Designing a nanobody against a DUF427 domain-containing protein

This site on a DUF427 domain-containing protein posed a mixed chemical problem. Aromatic rings and a proline shared the surface with charged side chains and backbone groups, so a binder had to cover nonpolar surface while compensating polar groups for the water it displaced.

The target: MTKTGKARAVVKGTTVAEATEWEEVEGNVYFPPSSVRAEVLEKAELTTFCPWKGTASYYTLKVGDEKLENAAWYYPTPKDAAKEIKDHVAFYKSKVTVTVEVYQVSQEECK

The starting nanobody: QVQLQESGGGLVQAGGSLRLSCAASGNISSIDSMGWYRQAPGKEREFVAGIRGGSTDYADSVKGRFTISRDNAKNTVYLQMNSLKPEDTAVYYCAAFIEGIHRQYWGQGTQVTVSS

Every structure and binding outcome here was predicted by a model, and none was measured. Numbering runs sequentially along each chain, without an antibody scheme, and residues are the binder's unless assigned to the target. Each design was made from, and compared with, the best so far, which we will call the reference.

1. The predicted affinity conferred by Gly100→Ser and Gln104→Ser, both in CDR3, exceeded that of the starting design. Position 100 still only grazed target Glu26 and Asn28. Ser104 gave up glutamine's packing against target Thr48 but kept the hydrogen bond to the backbone of target Phe49. Elsewhere, Phe97 reached target Pro51, and His102 gained hydrogen bonds to target Tyr75 and Tyr92. The loop may have settled more snugly, though neither mutation could be credited alone. This became the reference.

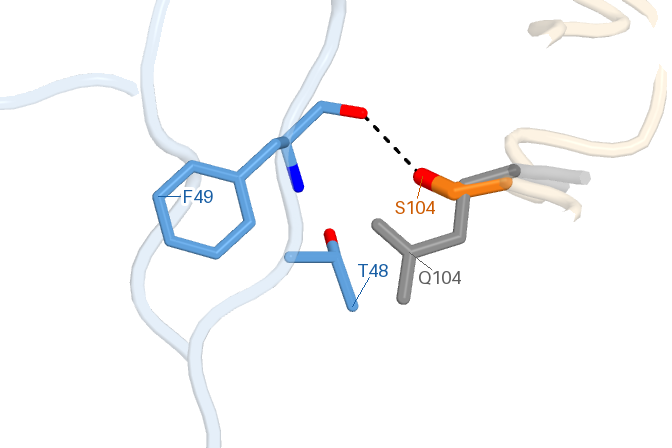
Gln104→Ser, with the old side chain in gray, the new one in orange, and target Thr48 and Phe49 in blue. In every panel, a dashed line is a polar contact in that particular model; the text counts only contacts that most of the models share.

2. With Gly35→Tyr in CDR1 and Glu99→His in CDR3, predicted binding went down sharply. Gly35 had brushed target Pro51, while Glu99 had formed a salt bridge with target Lys53. The model could not place this design reliably, so crowding by tyrosine and loss of the negative charge were only possible explanations.

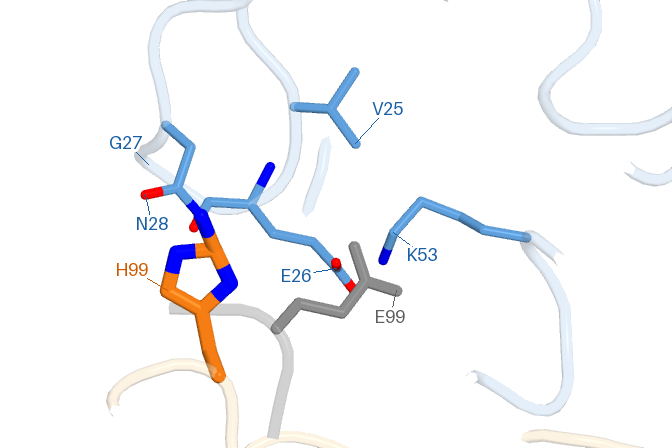
Glu99→His, shown with target Glu26, Asn28 and Lys53.

3. Modelled affinity after Phe97→Ile and Ser104→Thr, both in CDR3, was greatly reduced, and no dependable complex emerged. Phe97 had rested on target Cys50 and Pro51, and Ser104 had bonded to the neighboring backbone. Both replacements branch close to the main chain, which may have been awkward against this target loop.

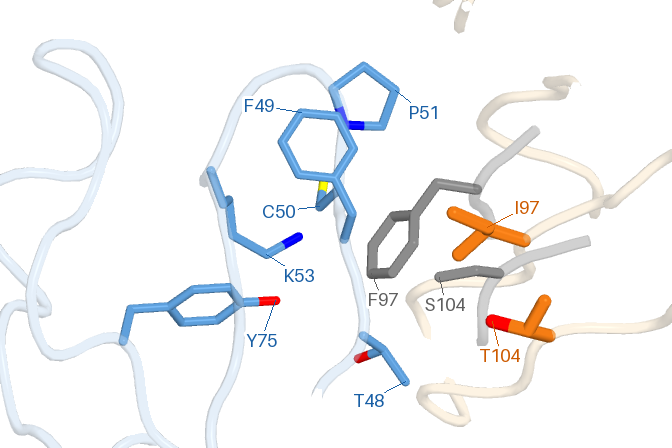
Phe97→Ile and Ser104→Thr beside target Thr48, Phe49, Cys50 and Pro51.

4. The mutations were Arg52→Val in CDR2 and Phe97→Trp, and the predicted hold on the target was much looser. Valine still met target Trp52, and tryptophan added target Phe49 to the contacts at position 97. However, framework Tyr37 left target Pro51, and Ser55 and Asp57 in CDR2 lost their packing against target Trp52. A local gain apparently came at the expense of the wider fit.

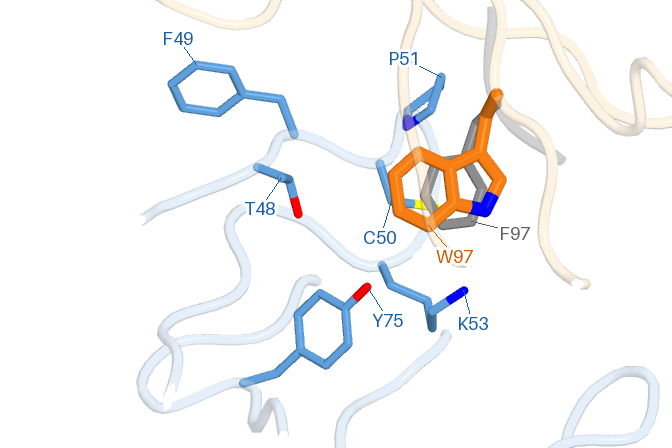
Phe97→Trp, shown with target Phe49, Cys50 and Pro51.

5. For Ile51→Trp in CDR2 with His102→Met in CDR3, the computed verdict was a severely impaired binder with an uncertain placement. Ile51 had scarcely reached target Trp52, but His102 had hydrogen-bonded to target Tyr58, Trp73, Tyr75 and Tyr92. Methionine lacks histidine's ring nitrogens, a plausible cause, although the bulk at position 51 could also have mattered.

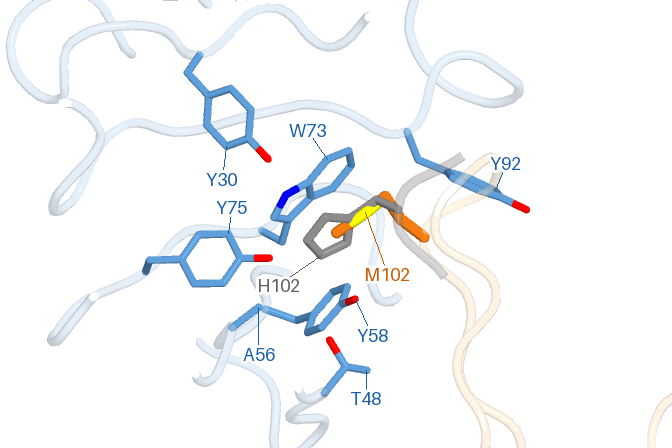
His102→Met among target Tyr58, Trp73, Tyr75 and Tyr92.

6. The expected effect of Glu99→Asp and Ser104→Pro on binding was strongly unfavorable. Aspartate kept the charge but had less reach toward target Lys53, and proline removed the hydrogen-bond donors from a residue that had bonded to the backbone of target Phe49. Either might have been responsible, and there was no trustworthy structure to consult.

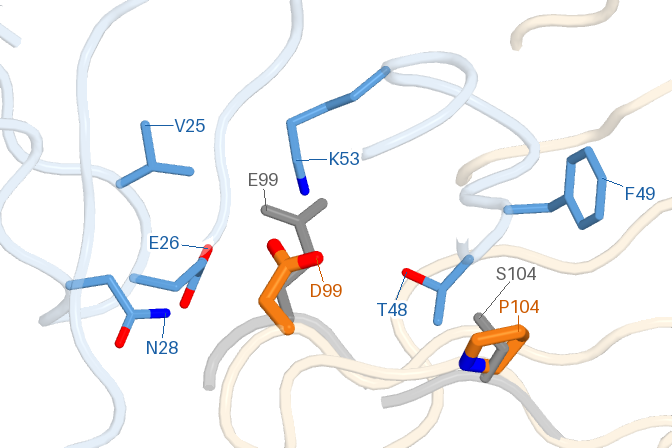
Glu99→Asp and Ser104→Pro laid onto the earlier design's pose, with target Asn28, Phe49 and Lys53.

7. The predicted affinity conferred by Gly50→Arg in CDR2 and Ser104→Phe trailed far behind that of the reference. Gly50 had lain at the edge of target Pro51 and Trp52, and Ser104 against the backbone of target Phe49. Large side chains may not have fitted in these places, but the new contacts were unresolved.

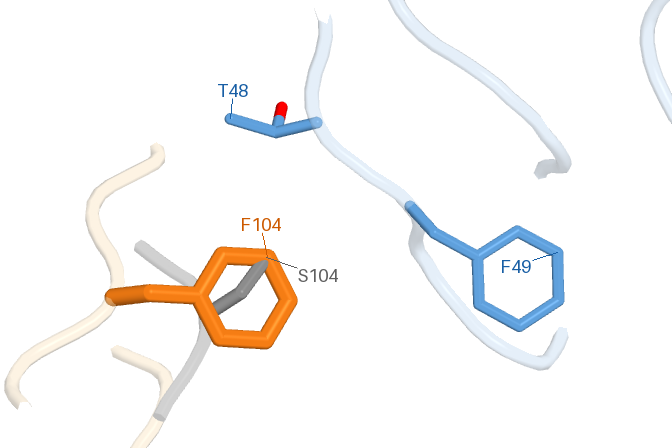
Ser104→Phe beside target Thr48 and Phe49.

8. With Gly35→Arg and Asp57→Asn, modelled binding fell steeply. Arginine reached beyond glycine to lie on target Pro51 and bond to the backbone of target Phe49. Position 57 traded target Trp52 for Pro51 and lost its salt bridge with target Lys79. The binder also shifted, taking Tyr37 off target Phe49 and Pro51. These losses seemingly outweighed the new contacts.

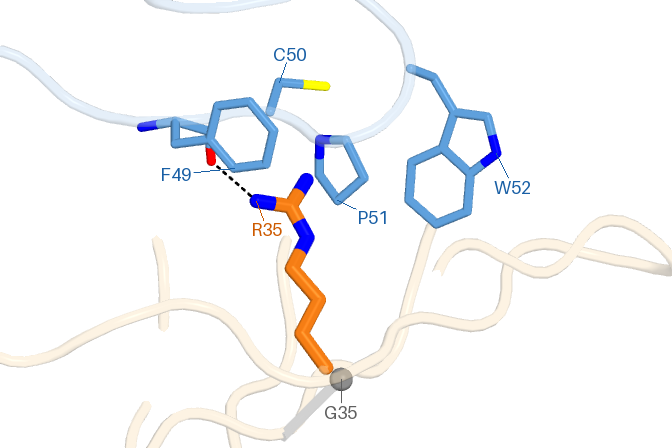
Gly35→Arg with target Phe49, Cys50, Pro51 and Trp52, the old binder laid onto the new pose.

9. Computed affinity after Ile51→Leu and His102→Asn was much reduced, with no reliable binding arrangement. Leucine reshaped a residue that had hardly met target Trp52, while asparagine offered the target's aromatic cluster an amide in place of a ring. This pair could not show how the cost was divided.

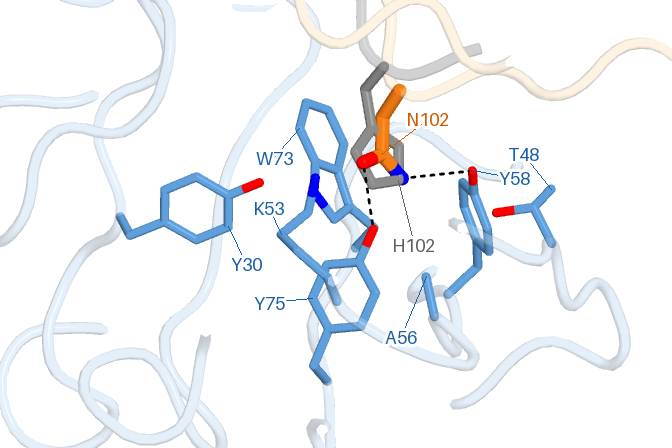
His102→Asn among target Tyr58, Trp73 and Tyr75.

10. The mutations were Arg52→Lys and Ser100→Glu, and the predicted hold was tighter. Lysine lay against target Trp52 as arginine had, and glutamate, like serine, only skimmed target Glu26 and Asn28. His102 lost its packing against target Tyr75. The contacts did not explain the gain, but both mutations passed into the new reference.

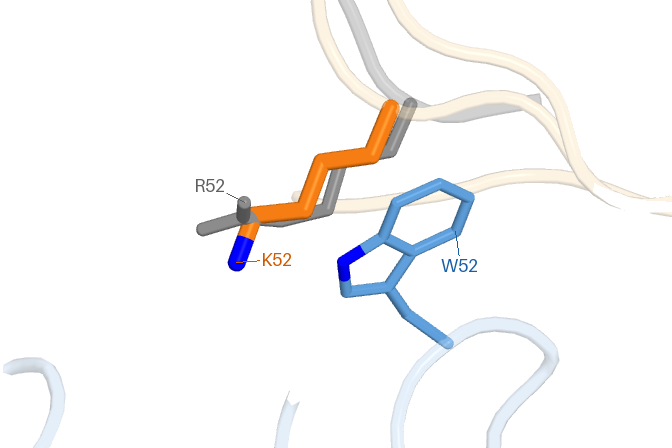
Arg52→Lys beside target Trp52.

11. For Ser33→Asp in CDR1, the computed verdict was an impaired binder. Serine had lightly touched target Cys50, Pro51 and Trp52, whereas aspartate pressed against the proline. Lys52 gained a salt bridge with target Glu26, and Asp32 no longer crowded that acid, but Phe97 lost target Pro51. Holding a carboxylate against a nonpolar ring may have cost more than the improved charge pairing returned.

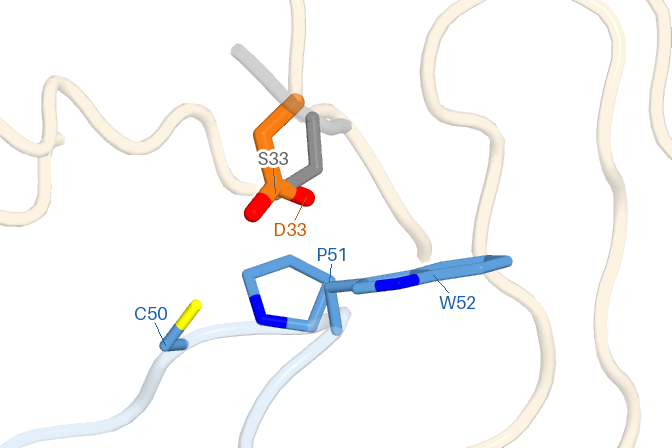
Ser33→Asp, shown with target Cys50, Pro51 and Trp52.

12. The expected effect of His102→Ile on binding was strongly unfavorable, and the model settled on no convincing complex. Here the loss belonged to position 102 alone. Isoleucine's side chain cannot form hydrogen bonds, suggesting that the target's tyrosines and Trp73 needed a polar partner, despite their nonpolar rings.

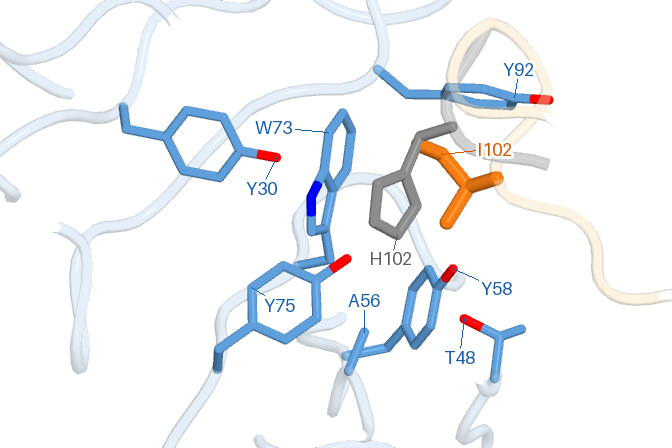
His102→Ile among target Tyr58, Trp73, Tyr75 and Tyr92.

13. The predicted affinity conferred by Asp32→Tyr in CDR1 exceeded that of the reference. Aspartate had placed a negative charge near target Glu26. Tyrosine instead lay against target Val25, Glu26, Cys50 and Trp52, although Phe97 lost target Pro51. Relief of repulsion and added packing probably both helped, and this design became the reference.

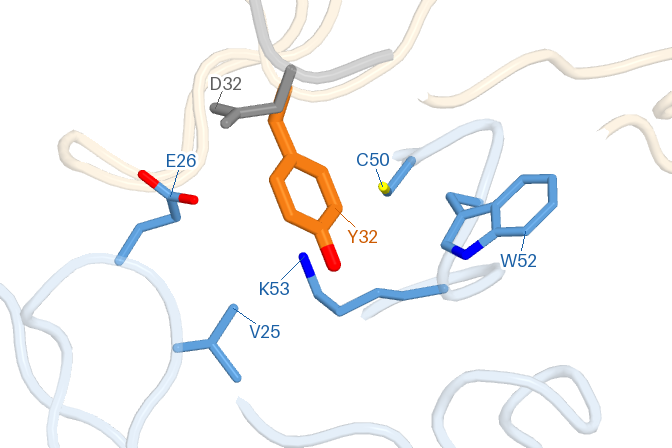
Asp32→Tyr, shown with target Val25, Glu26, Cys50 and Trp52.

14. With His102→Asn on its own, predicted binding went down. Asparagine kept hydrogen bonds to target Tyr58, Trp73 and Tyr75 and added backbone bonds with target Thr48 and Tyr58, while Phe97 gained packing. All of position 102's contact with target Tyr92 disappeared, however, which may explain the decline. The drop was milder than in design 9, though that design had a different reference as well as Ile51→Leu.

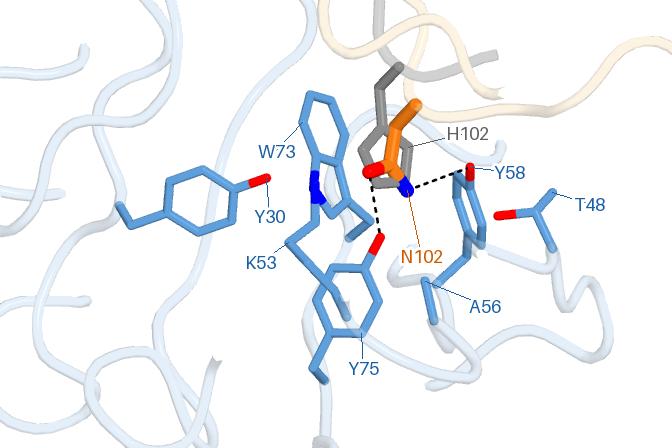
His102→Asn, shown with target Thr48, Tyr58, Trp73 and Tyr75.

15. Modelled affinity after Phe97→Asp and His102→Val was greatly reduced, and the binder's position was left in doubt. A charge replaced the ring that had covered target Cys50, and a small hydrocarbon replaced the aromatic cluster's hydrogen-bonding partner. Either mismatch might have sufficed.

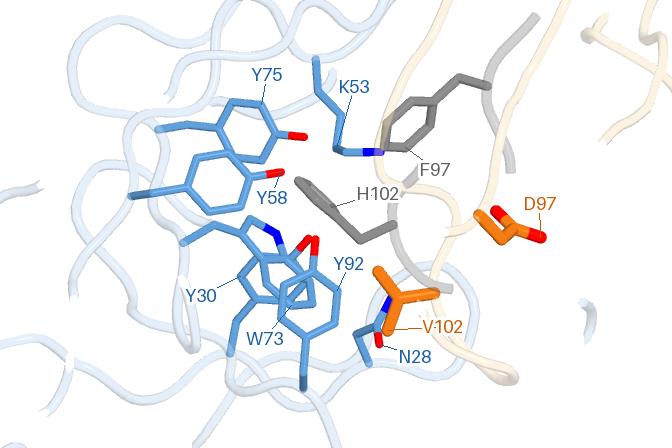
His102→Val and Phe97→Asp, with target Lys53, Tyr58, Trp73 and Tyr92.

16. The mutation was Phe97→Asn, and the predicted hold was much looser, with no credible bound structure. Phenylalanine's contact with target Cys50 had looked modest, yet a small polar amide could not stand in for it. The ring may also have supported the shape of CDR3.

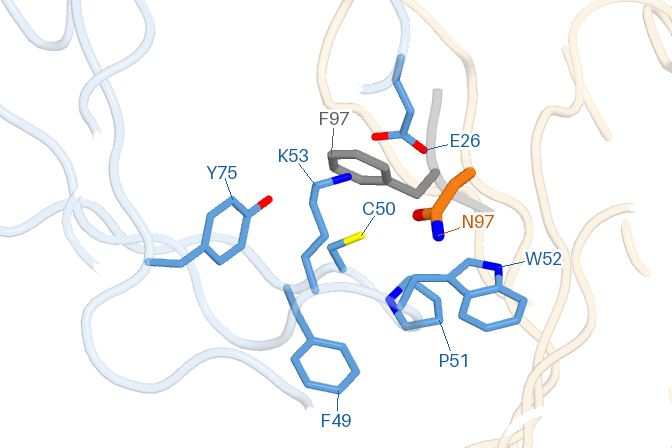
Phe97→Asn beside target Phe49, Cys50, Pro51 and Trp52.

The best overall was design 13, predicted to bind far better than the start. It carried Asp32→Tyr, Arg52→Lys, Gly100→Glu (by way of serine) and Gln104→Ser.

Its sequence: QVQLQESGGGLVQAGGSLRLSCAASGNISSIYSMGWYRQAPGKEREFVAGIKGGSTDYADSVKGRFTISRDNAKNTVYLQMNSLKPEDTAVYYCAAFIEEIHRSYWGQGTQVTVSS

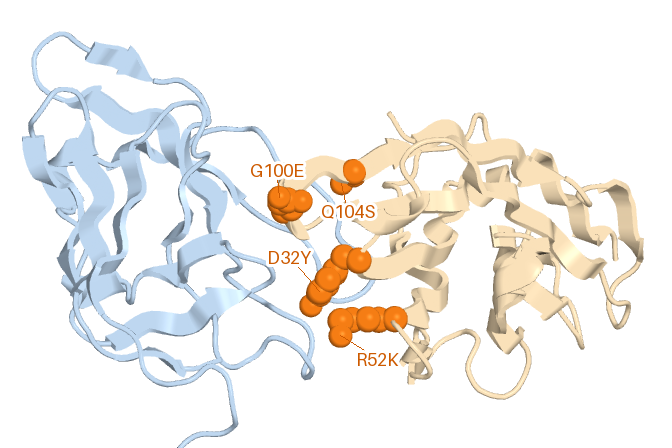
The whole final complex, with the target in pale blue, the binder in pale orange, and side chains that differ from the start as orange spheres.

So what did this target want? The predictions favored aromatic cover for the target loop from Phe49 to Trp52, supplied by Tyr32, Phe97 and the untested framework residues Tyr37, Phe47 and Trp106. Lys52, Ser55 and Asp57 lay against target Trp52. They favored histidine at 102, able both to pack and to hydrogen-bond among the target's aromatic residues. Glu99 and Asp57 paired with target Lys53 and Lys79, and a small serine suited position 104, though the evidence for these came from paired mutations.

The predictions argued against acids at 32 or 33, and against giving up the rings at 97 or 102. Less certainly, since other mutations came with them, they also disfavored large side chains in place of Gly35, Gly50 or Ser104.